# Nanobody edits against dihydroneopterin aldolase

This site on dihydroneopterin aldolase mixes histidines, nonpolar side chains and exposed backbone. A binder must cover the greasy patches without burying polar groups that have no partner. All structures and binding outcomes here are computed, not measured.

Target sequence: MSISVGLDDYLVHGIHGFYDREHNKPQPFNISVRVDLSSSAEDGQLGSTVDYAKLQEAIDNVVLHSSPTRLLETMAQRISEQIQDSENVKTVFVRIEKPEAPLPHPGGLPYIEYTWNR

Starting nanobody: QVQLQESGGGLVQPGGSLRLSCAASGSTSNLEFMGWYRQAPGKQREQVATINRAGYGYYADSVKGRFTISRDNAKNTVYLQMNSLKPEDTAVYYCNAYWTVRGGRLDESWGQGTQVTVSS

In silico complex, binder last:
């Protein structure tokens, strides 16, 4: 038996991006995280699970409260690093969507997906 | 509800310095970003510098190396130290702030602006 804990579609604004014009004001990032655990969740075993509030805090720390990044994969890696330190974490999956990214034509949703495995 | 009050503008000769201040009041617990924008006559408003809560800043290329943004979170105040001023820096300088509201949306507020004039 395996358990996953996640947070989907957390919208947060930050000043990140490769192009200088992306640094003019905060832009939205829609971020989802899933964490796969090495042990089953049992009632009363708080040390065997990841608090979903910690997932939100990891995202806030990277997007809102730390140095700006140029690449989405760097942002995702830093979020994963905030989560990886719990011993029971086997996998961290991070998806970052960038809905206001400049594209040549209207439409489309740029994103990256990042996976870390122990 | 965040109100912003700029100060420190004025007339200065080329090569001179000014320090702008902007104090935020009201519901200031969630001020994620503060910054400075400027608008010269006949031009679009442009970003000068923005700073996050942790003190990391972004600068327009035209001001890098000459301007420094900083903030005092305890006073909810952002500063812009402007050195080596040029006539091209003449503009109305606007303070702004962004804060999060419930549901993750970002709201913004703007000051009334302060005039900076660089001329001999």
């Amino acid at each position: 038996m395996s358990i996953s804990v996640g947070l989907d579609d957390y919208l947060v604004h930050g000043i990140h991006g490769f192009y200088d014009r992306e640094h003019n004001k905060p832009q939205p990032f829609n971020i989802s995280v899933r964490v796969d655990l090495s042990s089953s969740a049992e009632d009363g075993q708080l040390g065997s699970t990841v608090d979903y509030a910690k997932l939100q805090e990891a995202i806030d720390n990277v997007v809102l409260h730390s140095s700006p990044t140029r690449l989405l994969e760097t942002m995702a890696q830093r979020i994963s690093e905030q989560i990886q330190d719990s011993e029971n974490v086997k996998t961290v999956f991070v998806r970052i969507e960038k809905p206001e990214a400049p594209l040549p034509h209207p439409g489309g949703l740029p994103y990256i997906e990042y996976t870390w495995n122990r | 509800q965040v109100q912003l009050q700029e100060s420190g503008g004025g007339l200065v000769q080329p090569g001179g310095s000014l320090r702008l201040s902007c104090a935020a009041s009201g519901s200031t617990s969630n001020l994620e970003f503060m910054g400075w924008y400027r608008q010269a006559p006949g031009k679009q408003r442009e970003q000068v510098a923005t700073i996050n809560r942790a003190g990391y800043g972004y600068y327009a290329d035209s001001v890098k190396g000459r301007f420094t943004i900083s903030r005092d979170n305890a006073k909810n105040t952002v500063y812009l130290q402007m050195n080596s001023l040029k006539p091209e820096d003449t503009a109305v300088y606007y303070c702004n702030a962004y804060w999060t509201v419930r549901g993750g949306r970002l709201d913004e507020s703007w000051g009334q602006g302060t005039q900076v004039t660089v001329s001999s």

Numbering is sequential along each chain. Each step edits the parent, the best binder so far, and only improvements are carried forward.

## Step 1: E32L

What would you expect from E32L?

Result: Expect much weaker binding. In CDR1, Glu32 lies against target Leu64. Leucine looks a natural partner, yet the variant cannot be placed reliably on the target. Glutamate's polar end may matter.

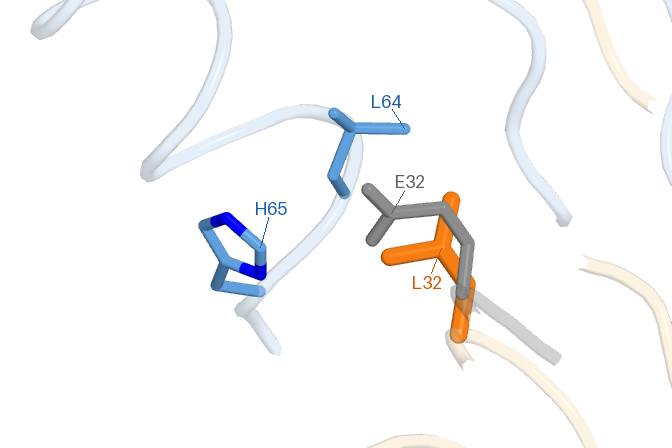
E32L near target Leu64 and His65, with the old side chain gray, the new one orange and target residues blue. In every panel, a dashed line is a polar contact in that particular model; a bond that most other predictions lack is treated as absent in the text.

## Step 2: E32Q and G104A

Could E32Q with G104A tighten the hold?

Result: No, a looser hold is predicted. Glu32 loses its charge, while CDR3's Gly104, which grazes target Leu11 and His13, gains a methyl group. No dependable pose emerges, and either edit could be responsible.

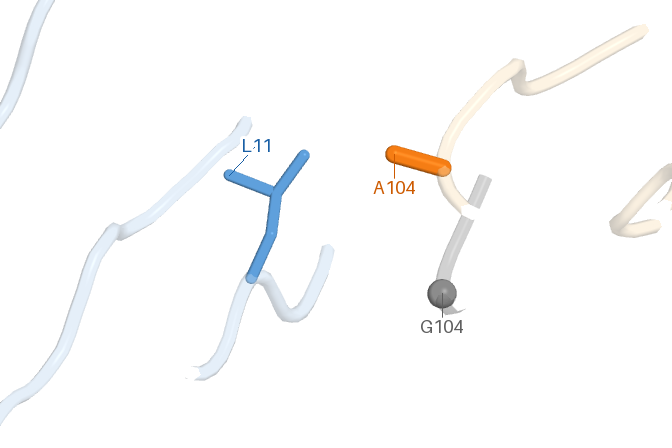
G104A beside target Leu11.

## Step 3: L106S

How would L106S change the interaction?

Result: It would weaken it, by prediction. CDR3's Leu106 rests on target His13 and Pro26. Small, polar serine probably cannot cover those rings, and the binder's placement becomes uncertain.

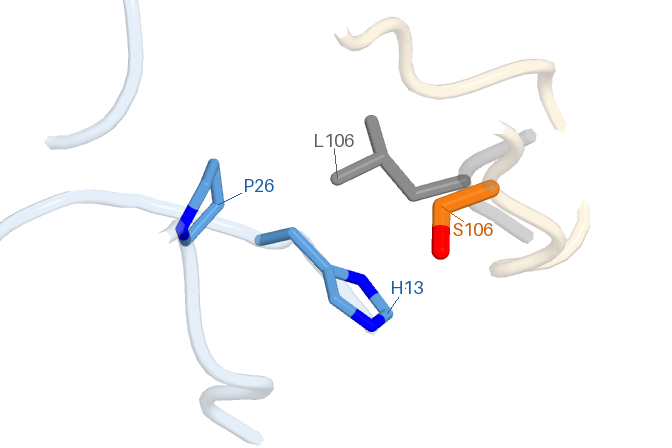
L106S beside target His13 and Pro26.

## Step 4: A54Q and Y58L

Does A54Q with Y58L raise binding?

Result: It doesn't; predicted binding falls. In CDR2, Ala54 touches target His65. Tyr58 contacts target Ile15, His23 and Pro68 and hydrogen-bonds to Ile15's backbone. Without a trustworthy pose, glutamine's bulk and the lost ring cannot be separated as causes.

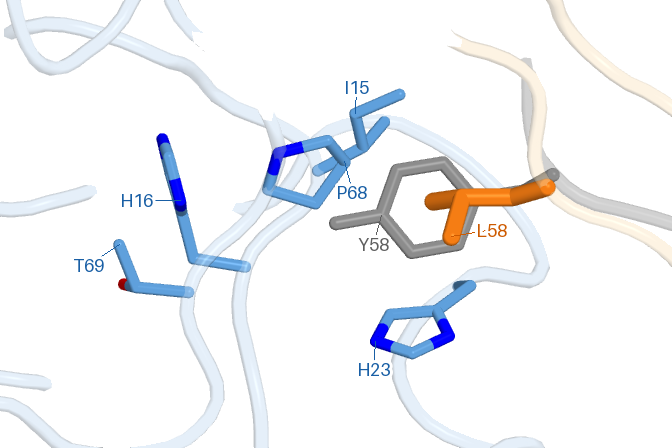
Y58L near target Ile15, His23 and Pro68.

## Step 5: E32W, N52L and Y58G

Is the E32W, N52L and Y58G variant predicted to improve on the parent?

Result: No, it is a setback. Tryptophan adds bulk beside target Leu64, leucine cannot make CDR2 Asn52's hydrogen bond to the target's Ser66 backbone, and glycine removes the Tyr58 side chain. Any of these could explain why no clear pose forms.

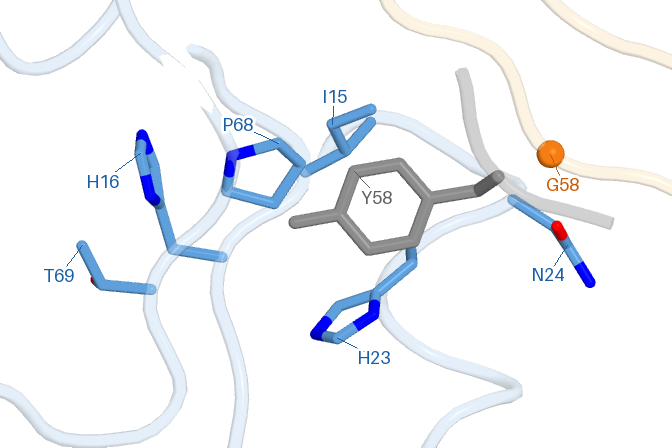
Y58G near target Ile15, His23 and Pro68.

## Step 6: R53S

What would you expect from R53S?

Result: Expect stronger binding. CDR2's Arg53 only brushes target His65, whereas serine hydrogen-bonds to it. CDR3's Tyr98 also gains contact with target Lys25. The new bond or the removal of a poorly engaged charge may help. This variant becomes the parent.

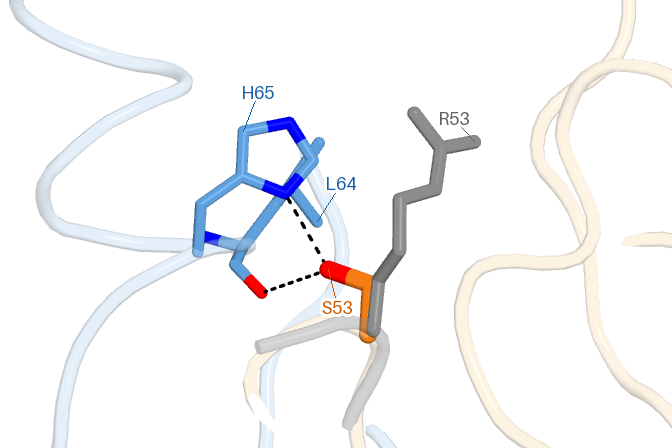
R53S beside target Leu64 and His65.

## Step 7: N52D and Y58F

Could N52D with Y58F tighten the hold?

Result: No, a far looser hold is predicted, with no reliable pose. Binder Asn52 and Tyr58 hydrogen-bond to the target backbone at Ser66 and Ile15. Aspartate cannot donate to a carbonyl and phenylalanine lacks the hydroxyl, so both edits remove donors while keeping shape.

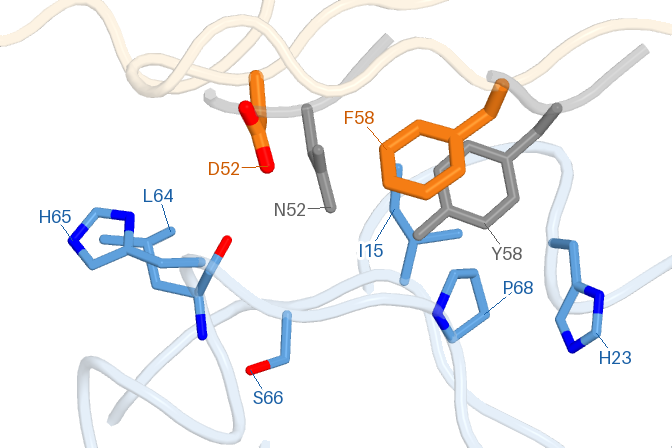
Y58F and N52D near target Ile15, His23, Ser66 and Pro68.

## Step 8: Y58W

How would Y58W change the interaction?

Result: Predicted binding hardly changes, so the parent stays. Tryptophan still covers target Ile15, His23 and Pro68 but loses the backbone hydrogen bond. That bond seems dispensable, which points tentatively to N52D as the trouble in step 7.

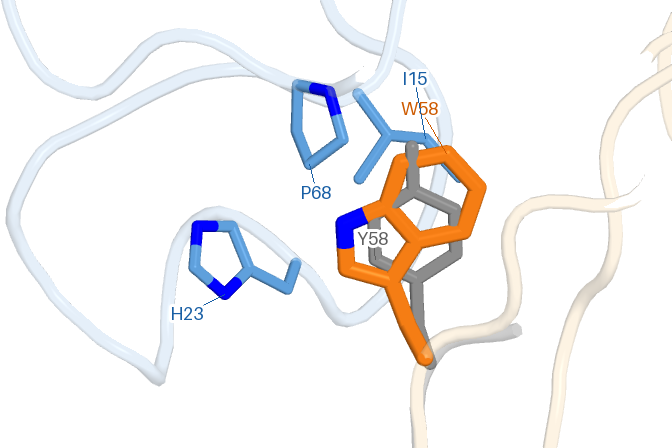
Y58W beside target Ile15, His23 and Pro68.

## Step 9: F33Y and G104P

Does F33Y with G104P raise binding?

Result: It does, in the prediction, and both edits enter the parent. CDR1's Tyr33 keeps phenylalanine's contacts with target Ile15, Pro26 and Leu64 but leaves His13 and Gly14. Pro104 settles against target Leu11, which glycine only grazed.

Binder Val101 gains backbone hydrogen bonds with target His13, and binder Glu32 takes over from Ser53 in bonding to target His65. Proline may stiffen CDR3 in a useful shape, though neither edit is tested alone.

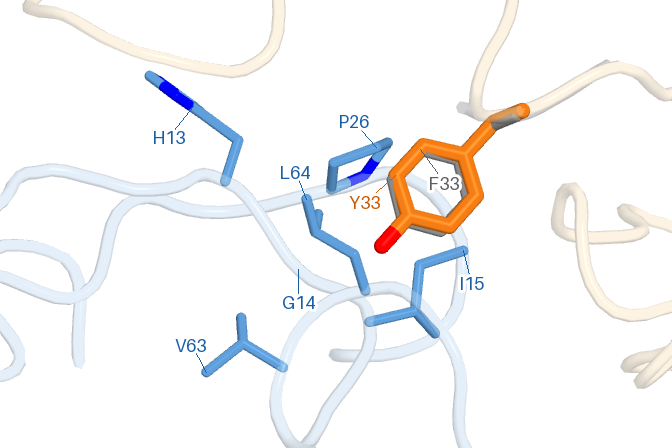
F33Y near target Ile15, Pro26 and Leu64.

## Step 10: R105K

Is R105K predicted to improve on the parent?

Result: No, they are roughly equal, and the parent stays. Both side chains are positive and make only glancing contact with target His13, so this CDR3 swap probably has little to disturb.

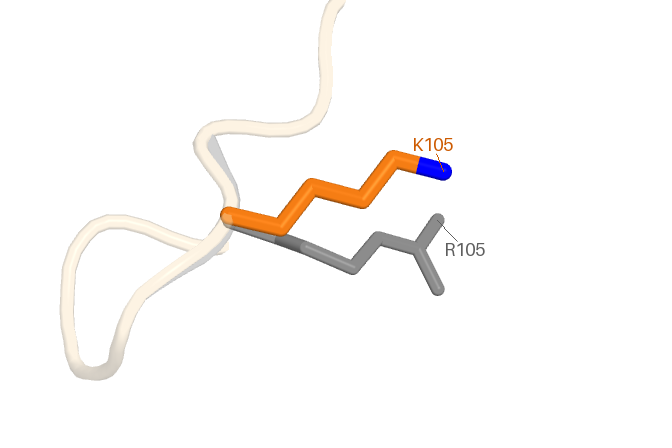
R105K, with no target residue close enough to draw.

## Step 11: G103R and P104G

What would you expect from G103R with P104G?

Result: Expect much weaker binding. CDR3's Gly103 uses its backbone to hydrogen-bond with target Leu11 and His13. Arg103 loses these bonds, and Gly104 only skims Leu11 and His13. Contacts shift elsewhere too, with Ser53 replacing Glu32 as the partner of target His65. The loop may need glycine's backbone freedom followed by proline's rigidity.

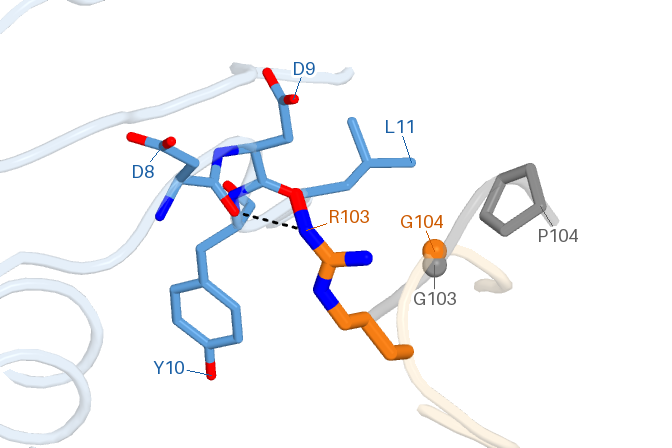
G103R and P104G near target Tyr10 and Leu11.

## Step 12: Y56D

Could Y56D tighten the hold?

Result: No, the predicted hold is far looser. CDR2's Tyr56 lies across the target loop of His65, Ser66 and Ser67. Aspartate replaces a broad ring with a short, charged group that is costly to bury, plausibly explaining why the pose becomes unreliable.

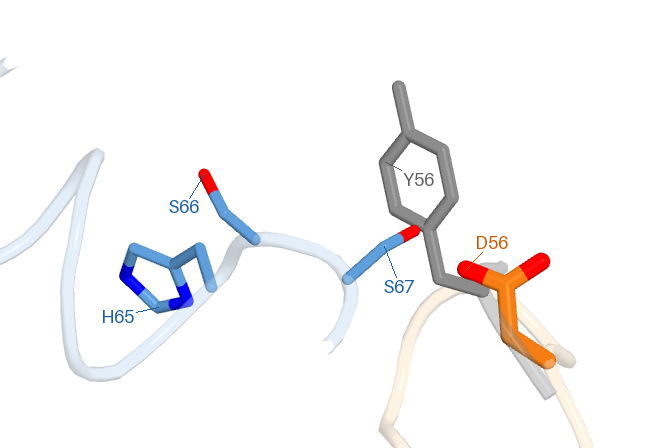
Y56D beside target His65, Ser66 and Ser67.

## Step 13: Y33F, S53Q and V101L

How would Y33F, S53Q and V101L change the interaction?

Result: They are predicted to weaken it. Phe33 regains target Gly14, and Gln53, like serine, only brushes target His65. Leu101 keeps valine's backbone bonds and its contact with target Leu64, adding packing on His13 and Pro26. These contacts do not explain the decline.

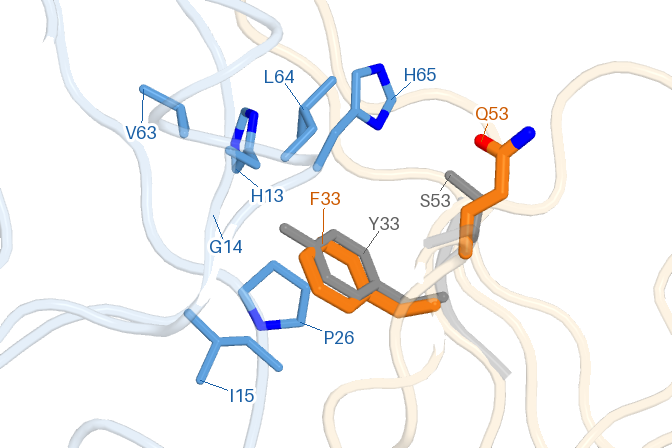
Y33F and S53Q near target Gly14, Ile15, Pro26, Leu64 and His65.

## Step 14: Y98E

Does Y98E raise binding?

Result: It doesn't; predicted binding drops sharply. Tyr98 lies against target Lys25 and Pro26. Glutamate keeps the Pro26 contact and forms a salt bridge with Lys25, but binder Tyr33 leaves target Leu64, and framework Gln47 loses its bond to the target's His23 backbone. The ring may seat the binder in a way the charge pair cannot.

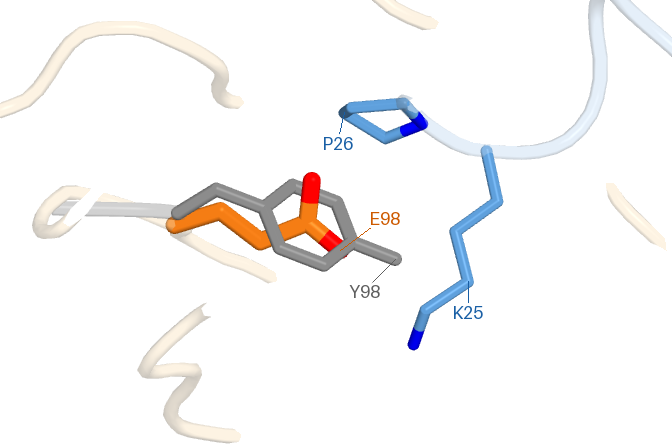
Y98E beside target Lys25 and Pro26.

## Step 15: Y33F, S53Y and Y58I

Is the Y33F, S53Y and Y58I variant predicted to improve on the parent?

Result: Yes, and it becomes the parent. Phe33 again reaches target Gly14, while Tyr53, like serine, scarcely meets target His65. Ile58 gives up the hydrogen bond that tyrosine now makes to target His23, keeps the packing on His23 and Pro68, and adds Ile15. Better nonpolar fit is plausible, but no edit can claim the gain alone.

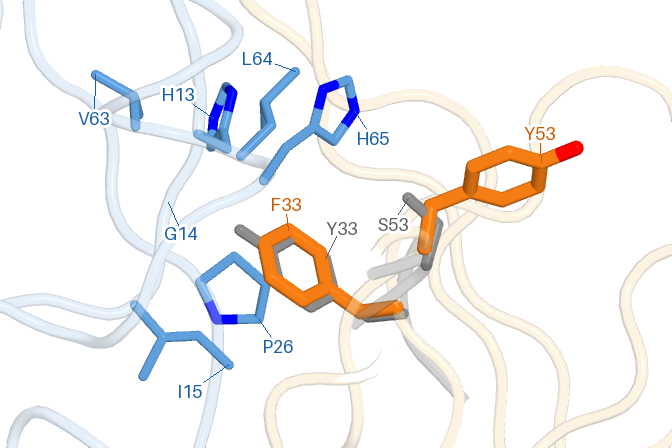
Y33F and S53Y near target Gly14, Ile15, Pro26, Leu64 and His65.

## Step 16: N52S

What would you expect from N52S?

Result: Expect weaker binding. Asn52 hydrogen-bonds to the target backbone at Leu64 and Ser66. Serine, apparently too short, only grazes Leu64, and binder Glu32 loses its bond to target His65. Like the leucine and aspartate variants, this suggests a need for asparagine's amide.

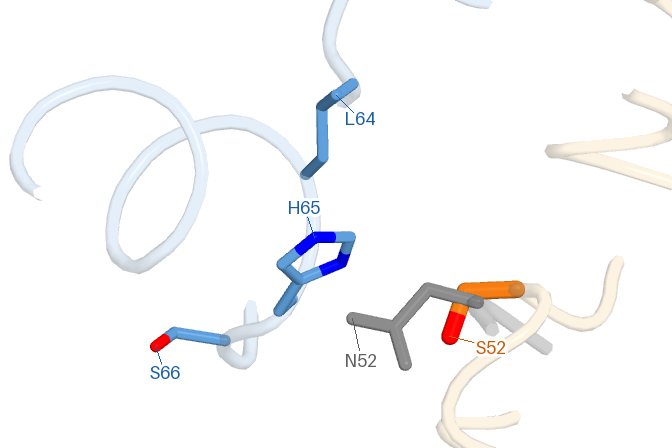
N52S near target Leu64, His65 and Ser66.

## Step 17: Y98F and R102T

Could Y98F with R102T tighten the hold?

Result: No, a looser hold is predicted. Phe98 preserves the packing on target Lys25 and Pro26. CDR3's Thr102 touches target Tyr10 and Val12 but lacks arginine's hydrogen bond to Tyr10 and salt bridge with Asp60. Binder Gly103 also loses its bond to target His13. R102T is the likelier cause, though it is not isolated.

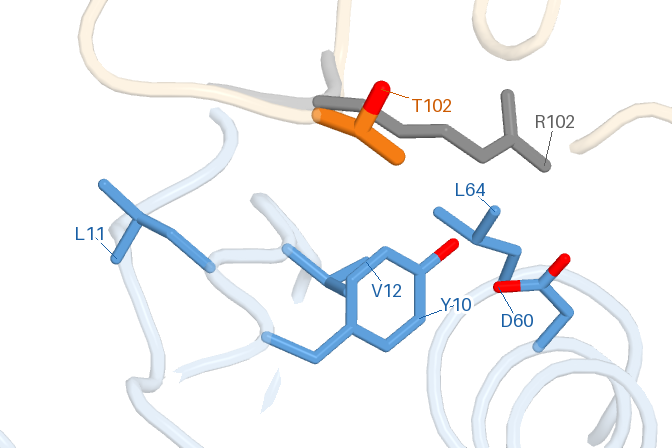
R102T near target Tyr10, Val12 and Asp60.

## What this target wants

The best design comes from step 15 and differs from the start by R53Y, Y58I and G104P. Its predicted binding is far better, and its interface is modelled with confidence.

Final nanobody: QVQLQESGGGLVQPGGSLRLSCAASGSTSNLEFMGWYRQAPGKQREQVATINYAGYGIYADSVKGRFTISRDNAKNTVYLQMNSLKPEDTAVYYCNAYWTVRGPRLDESWGQGTQVTVSS

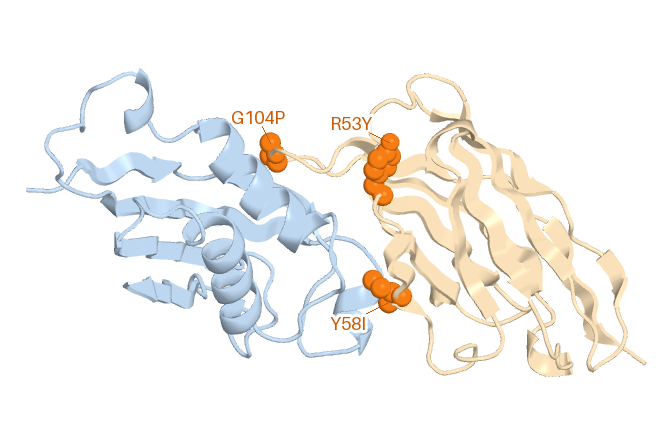
The final complex, with the target pale blue, the binder pale orange and side chains that differ from the start as orange spheres.

The predictions favor nonpolar cover for the target's rings and greasy side chains: binder Phe33 and Ile58 around target Ile15, Tyr56 on the His65 loop, and Tyr98 and Leu106 at Pro26. Position 58 needs neither a ring nor a hydroxyl, and positions 53 and 105 allow some variety.

They also favor well-placed polar groups: binder Asn52 against the target's Leu64 and Ser66 backbone, Glu32 at His65, and Arg102 at Tyr10 and Asp60. In CDR3, Val101 and Gly103 bond to the target strand through their backbones, with Pro104 probably bracing them.

The predictions argue against acids at binder positions 56 and 98, shrinking Leu106, and replacing Glu32, Asn52 or the Gly103–Pro104 pair. A new contact, even a salt bridge, may not repay the loss of a good fit.